Minibinder design against a DnaA N-terminal domain-containing protein

The target is a DnaA N-terminal domain-containing protein from Betaproteobacteria.

Target sequence: MQATKKASRTGLSQKRRQMRMRLWPLIEDEHLWLRTKSVGFTTIPRTLPIVNRILDIQAGKGFPVSATYLALWCHVFDEGFIEVRNSRELAYESGFGGPRAEATWKTRMKKLESLGVIQSKPGVHGDYQYILMLNPYQVIEKLYENKPKDFAFQALLSRMLHVGADDIVF

Starting binder: SAKYLQILIVIRVEGADDDDDYDDDDDDDISIYRSKNRRMYLIRVPKKSKKAIKAVEKLAEKAKKELEKETGKPSELKIKKYELA

The predicted pose of the binder on its target:
């Protein structure tokens, strides 16, 4: 009942809804995946595509982390917490297959942790059983500390402004 | 060495931000976000232009006063400057 109520009450939300109905007048709600009617949704920052590009740049060529990071966002609880019960499942969701899939996944998890966007603690089921998802904007600002801000960073700032995200200053 | 700064200005008033109406005026050098309780500006200026930097800071103070007048509440102003590649 929470964020959906606020989104549907705004004048800008109403204008967007009216435009969508004009462009696709025959679409019914059952043809759409709507959080008001469906379960199994998660929240991600609207900046995630650009955050992912920055993390892949920072991880280095040949070691992309963005698919792994996206999979984690799809498993997160409200307080940034993930309990990994099946690392092979997460390895598959991250795009890794074959007998080395889990080992490759662990390498990408180590990379994400070294960048600072997650923390991990071991459990009886493995080294990455408990994951904490940290705020990526503070991490990215630190990664660029004393460095010129490239196009990806500039794109991040522009996208943050367009969605009203102010975390990098507060 | 960087030739430009990108300056981020955020002005925020406490309270629910129920208004999604915003003016997205993207000139080549200025982007603006506004809501009921926030104003954000992203402004590119030459790094060595003290005059341009001072004008941006003056804009920030003017925007702060305007938001406080509109809302009747005190506001918090933050400014960050980023050296562009």

All structures and binding outcomes here are computed predictions, with no experiment behind them.

Round 1 makes the binder swaps Y33G and M40R. Both original residues rest on target L161 and G164, and M40 also reaches target D166. With these swaps, the binder is predicted to bind less tightly. No reliable placement on the target emerges. Removing a ring and adding a charge beside the target's leucine probably spoils a nonpolar patch.

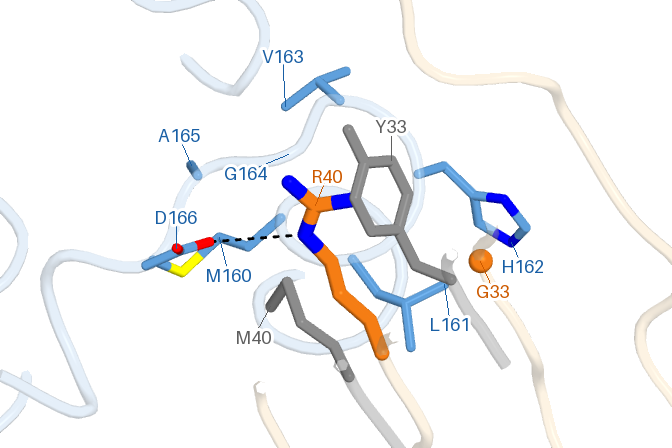
M40R and Y33G near target L161, G164 and D166, with old side chains gray, new ones orange and target residues blue. Dashes in these pictures mark polar contacts in a single prediction; the discussion ignores those that don't recur across predictions.

Round 2 looks at D18A, I32T, V56A and A85Q. Only A85 has firm contacts, lying against target P148 and forming a backbone hydrogen bond with target K149. The predicted call is little change in binding. Q85 keeps both and adds target D150, while binder D23 meets target L12. The added contacts bring no evident benefit, and the starting design stays.

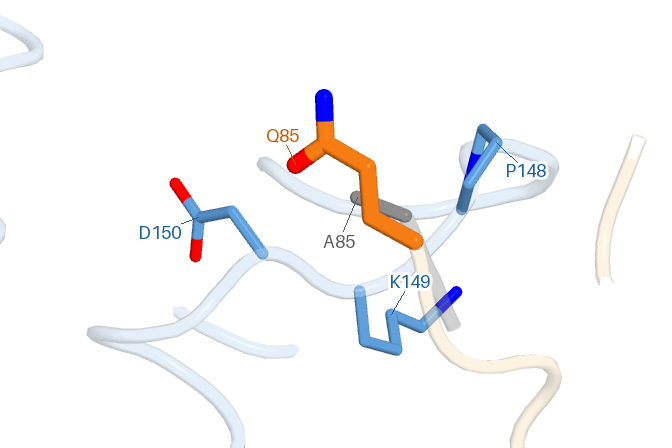
A85Q beside target P148, K149 and D150.

Round 3 tries Q6S, I32M, L42I and K80F. Q6 and I32 only graze the target, and L42 sits on target L157 and S158. K80 forms a salt bridge with target E141, hydrogen-bonds to the target I168 backbone and touches target V169. The swaps are predicted to leave the binder neither much tighter nor much looser, and are not kept. I42 meets target L157 and L161, and F80 lies against target F153, L157 and F170. Binder Y82 and E83 lose their hydrogen bonds to the target. New nonpolar contact may offset the lost polar bonds.

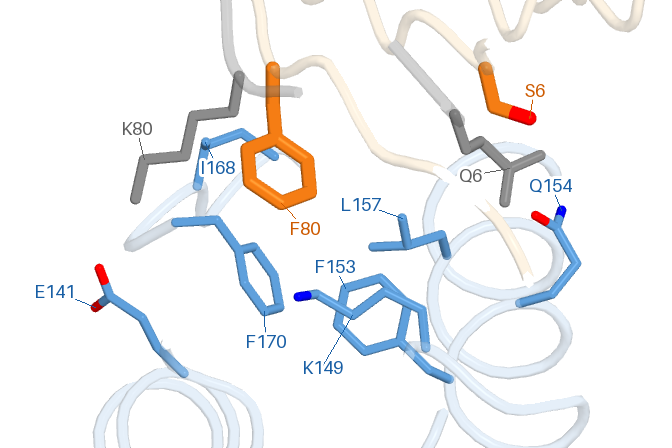
K80F and Q6S near target E141, F153, L157 and F170.

Round 4 pairs V10L with M40R. V10 sits against target D166, V169 and F170, and M40 against target L161, G164 and D166. Of the starting design and this variant, the better predicted binder is the starting design. The variant's position on the target is uncertain. Its overlap with round 1 makes arginine at 40 a suspect, though neither round isolates it.

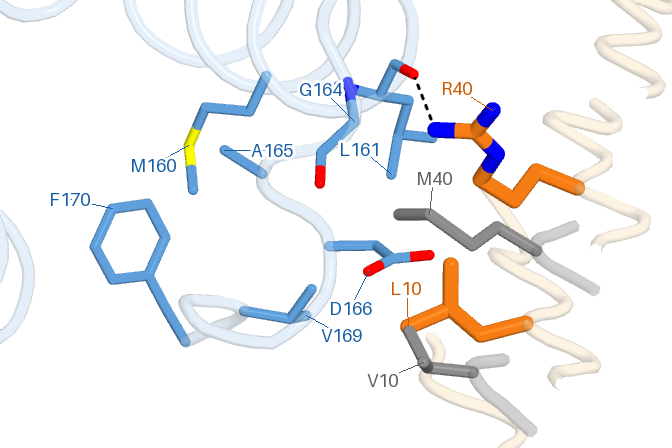
M40R and V10L near target L161, D166, V169 and F170.

Round 5 introduces D24V and A85E. D24 skims target H162, and A85 contacts target P148 and K149. Following these swaps, the binder is predicted to bind far more strongly, and becomes the best design so far. V24 settles against target H162, E85 adds target D150, and binder L42 gains target L161. Valine suits a strand and offers the histidine ring a nonpolar surface, which may help, but the two swaps' contributions cannot be separated.

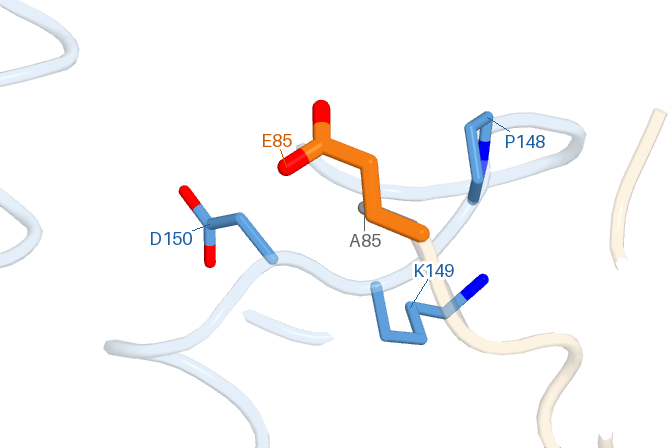
A85E beside target P148, K149 and D150.

Round 6 makes D18A, L42V, E83Q and E85K. D18 has no stable contact, and L42 covers target L157, S158 and L161. E83 and E85 both bond to the target K149 backbone. With these swaps, modelled binding is much weaker. The backbone bonds survive, but V42 no longer reaches target S158, and binder D21 loses a hydrogen bond to target L12. Valine may be too short, and removing negative charge near the target's lysine may also cost something.

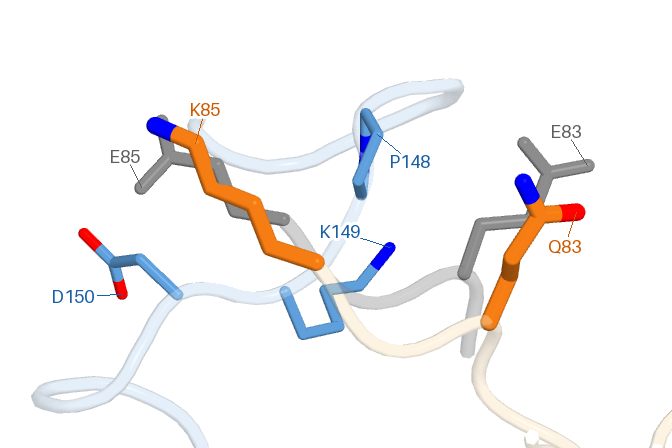
E85K and E83Q beside target P148, K149 and D150.

Round 7 looks at Y41F and K78R. Y41 brushes target L161, while K78 lies along target V169 and F170. The predicted call is essentially unchanged binding, so neither is kept. R78 adds a hydrogen bond to the target V169 backbone, and binder D21 loses its packing against target L12. Both swaps are conservative, which may explain the tolerance.

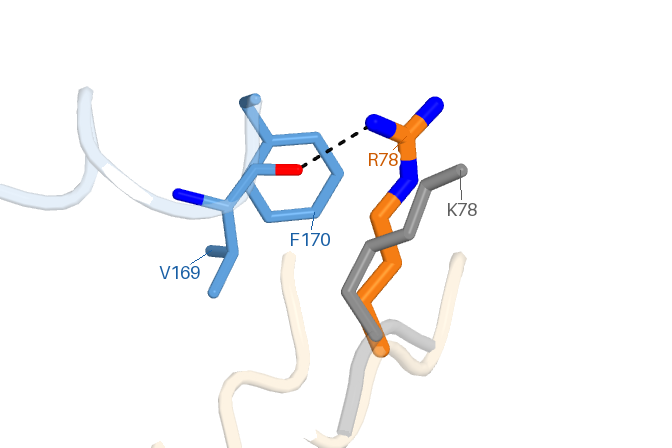
K78R beside target V169 and F170.

Round 8 tries D21Q, Y22Q, K78Y and Y82I. D21 bonds to the backbone of target G11 through S13, Y22 contacts target L12 and R16, and K78 rests on target V169 and F170. Y82 hydrogen-bonds to target E141 and lies against target K149, F153 and L157. The set is expected to make a much looser binder than the best design so far. Q21 loses the backbone bonds, Q22 leaves target L12, and I82 loses target E141 and F153, while Y78 keeps the same partners. Isoleucine cannot supply tyrosine's ring or hydroxyl, though the loop losses may matter as much.

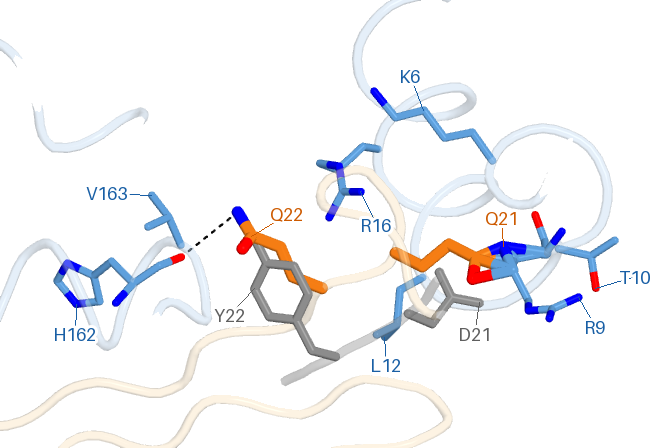
D21Q and Y22Q near target T10, L12 and R16.

Round 9 brings Q6I, D18P, Y33E and L84A. Q6 and D18 have little or no contact, Y33 covers target L161 and G164, and L84 touches target Q154. Between this variant and the best design so far, the prediction favors the latter. I6 picks up target Q154 as A84 nearly leaves it. E33 retains only target L161, and binder R38 loses its salt bridge to target D166. A carboxylate is plausibly a poor cover for leucine.

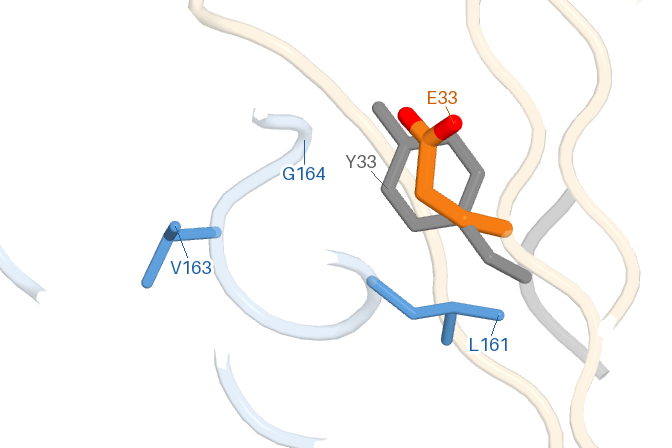
Y33E beside target L161, V163 and G164.

Round 10 combines Y33A, L42F, E76P and E83H. Y33 and L42 share target L161, E76 touches target F170, and E83 pairs with the target K149 backbone. Following these swaps, the binder is computed to bind far more weakly. A33 loses target G164, F42 loses target S158, and P76 and H83 hardly reach their former partners. Proline may distort its strand, compounding the loss of the tyrosine ring.

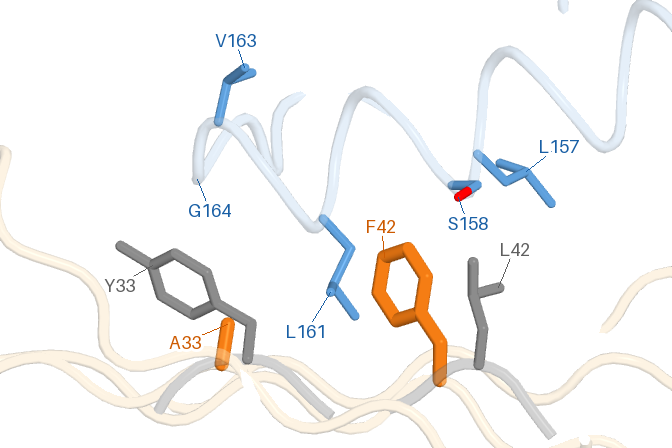
L42F and Y33A near target L157, S158, L161 and G164.

Round 11 makes Y22D, V24D, Y33G and M40Q. Y22 contacts target L12 and R16, V24 rests on target H162, and Y33 and M40 share target L161 and G164. With these swaps, the binder is predicted to hold on much less tightly. There is no dependable bound arrangement to inspect. Stripping nonpolar surface from four contact positions is a likely cause.

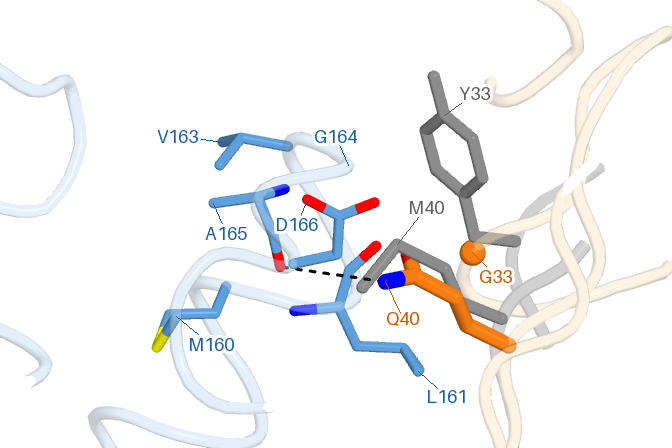
M40Q and Y33G near target L161, G164 and D166.

Round 12 looks at Y33K and L84Q. Y33 lies over target L161 and G164, and L84 against target Q154. The predicted call is reduced binding. K33 keeps both partners and Q84 adds a hydrogen bond to target Q154, but binder D21 loses target L12 and binder M40 loses target D166. A flexible lysine may touch the same residues as a ring without covering them as well.

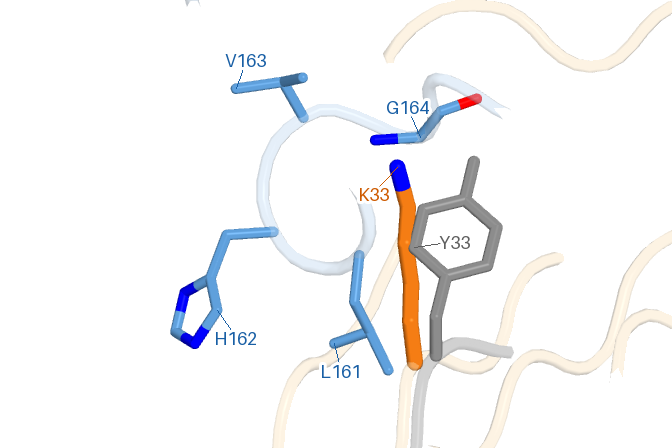
Y33K beside target L161 and G164.

Round 13 tries Q6S and K80Y. Q6 grazes target Q154 and L157, while K80 engages target E141, I168 and V169. The pair is expected to make a looser binder than the best design so far. Y80 lies on target V169 and F170 without lysine's salt bridge or hydrogen bond, and binder V10 and R12 lose contacts there. Unlike phenylalanine in round 3, this ring does not reach target F153 or L157, so the lost bonds may go uncompensated.

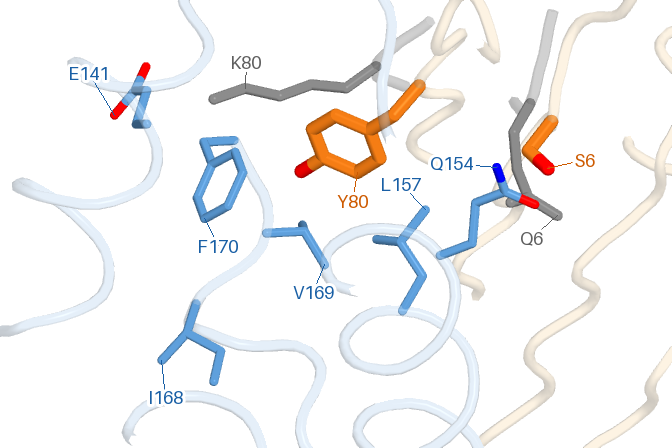
K80Y and Q6S near target E141, L157, V169 and F170.

Round 14 brings M40S, K78R, Y82A and E85D. M40 spans target L161, G164 and D166, and Y82 contacts target E141, K149, F153 and L157. K78 meets target V169 and F170, and E85 target P148 through D150. Of the two designs, the best so far is the better predicted binder by a wide margin. The variant cannot be placed with confidence. Since K78R is tolerated in round 7, shrinking M40 and Y82 seems the likelier cause, with E85D not excluded.

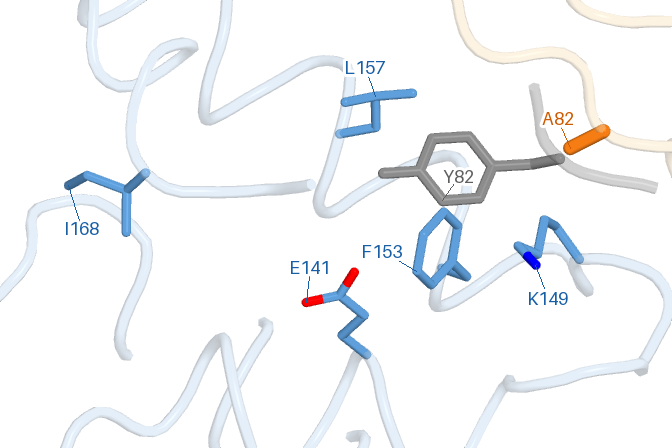
Y82A near target E141, K149, F153 and L157.

Round 15 combines D20R, D26A, L42E and K80I. D20 is peripheral, D26 hydrogen-bonds to target H162, L42 covers target L157, S158 and L161, and K80 pairs with target E141. Following these swaps, predicted binding is far weaker. The bound position is unresolved. Putting a charge against the target's leucines while removing polar anchors is probably costly.

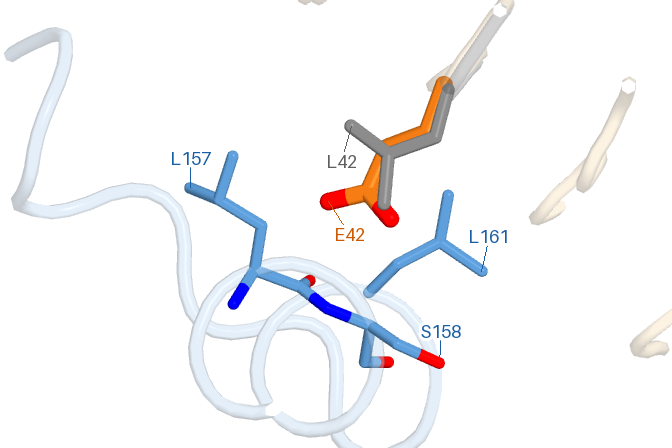
L42E near target L157, S158 and L161, with the variant laid onto the earlier design's pose.

Round 16 makes V10L, D20E, M40L and K80Q. V10 and M40 both touch target D166, D20 skims target S8 and S13, and K80 bonds to target E141 and I168. With these swaps, the modelled binder binds much less tightly. L10 keeps its partners and E20 bonds to target S8, but L40 loses target D166. Q80 retains only target V169, and binder Y82 loses its bond to target E141. Leaving that glutamate without either bond may explain part of the drop.

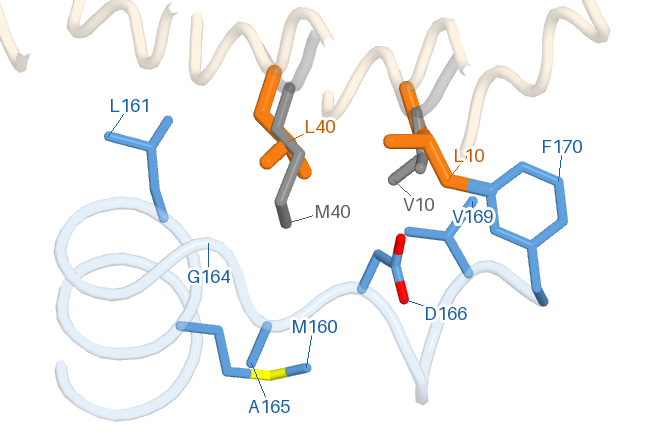
M40L and V10L near target L161, D166, V169 and F170.

Round 17 looks at D25T, S35G, K78R and K81Y. Only K78 contacts the target consistently, at V169 and F170. The predicted call is enhanced binding, and all four swaps carry forward. R78 bonds to the target V169 backbone and binder Y22 to the target H162 backbone, while binder R38 loses target G164 and binder L42 loses target S158. The same arginine bond brings no gain in round 7, so the contacts do not clearly explain this one.

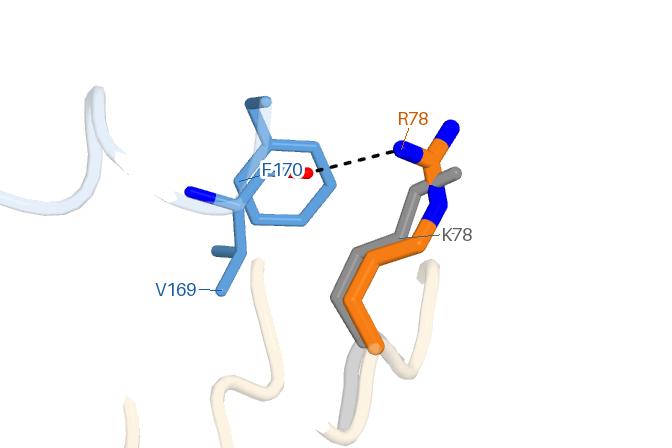
K78R beside target V169 and F170.

Round 18 tries D20K, D23E, I32T and V56A. D20 brushes target T10, I32 brushes target L161, and the others have no lasting contact. The set is predicted to make a tighter binder than the best design so far, and is kept. K20, E23 and T32 only graze target S13, L12 and L161, respectively. I32T and V56A also appear in the neutral round 2, and the contacts leave the improvement unexplained.

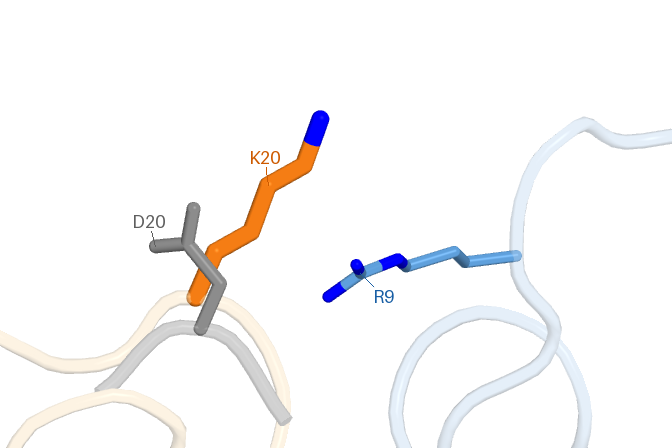
D20K near target R9.

The round 18 design is the best overall, predicted to bind far better than the start and with a confidently modelled interface. It carries D20K, D23E, D24V, D25T, I32T, S35G, V56A, K78R, K81Y and A85E.

Final binder: SAKYLQILIVIRVEGADDDKDYEVTDDDDISTYRGKNRRMYLIRVPKKSKKAIKAAEKLAEKAKKELEKETGKPSELRIKYYELE

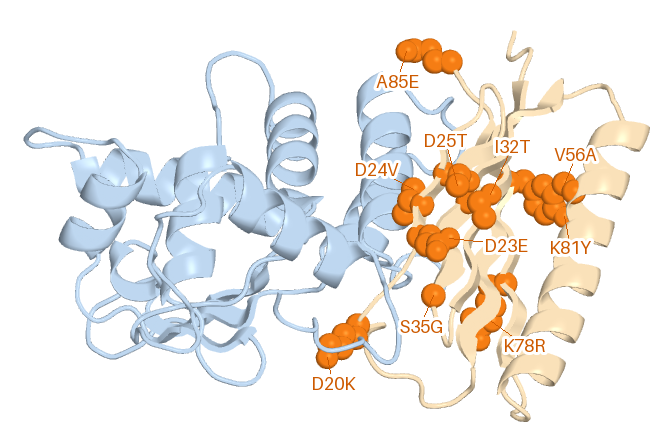
The whole final complex, with the target pale blue, the binder pale orange and side chains that differ from the start as orange spheres.

No swap is tested alone, so preferences at single positions are inferences. The predictions favor a sheet that covers target L157, L161 and G164 with substantial, uncharged side chains: tyrosine at binder position 33, methionine at 40, and leucine or perhaps isoleucine at 42. Binder V24 and D26 give target H162 a nonpolar contact and a hydrogen bond. Binder V10 and a long lysine or arginine at 78 cover target V169 and F170.

Around this core, the predictions favor matched polar partners: binder K80 and Y82 for target E141, binder R12 and R38 for target D166, and glutamates at binder 83 and 85, whose backbones pair with target K149. They disfavor sets that shrink or charge binder positions 33, 40 or 42, remove the ring at 82, or give up the salt bridge at 80 without new packing in return. Even the conservative V10L and M40L appear only in designs predicted to bind more weakly.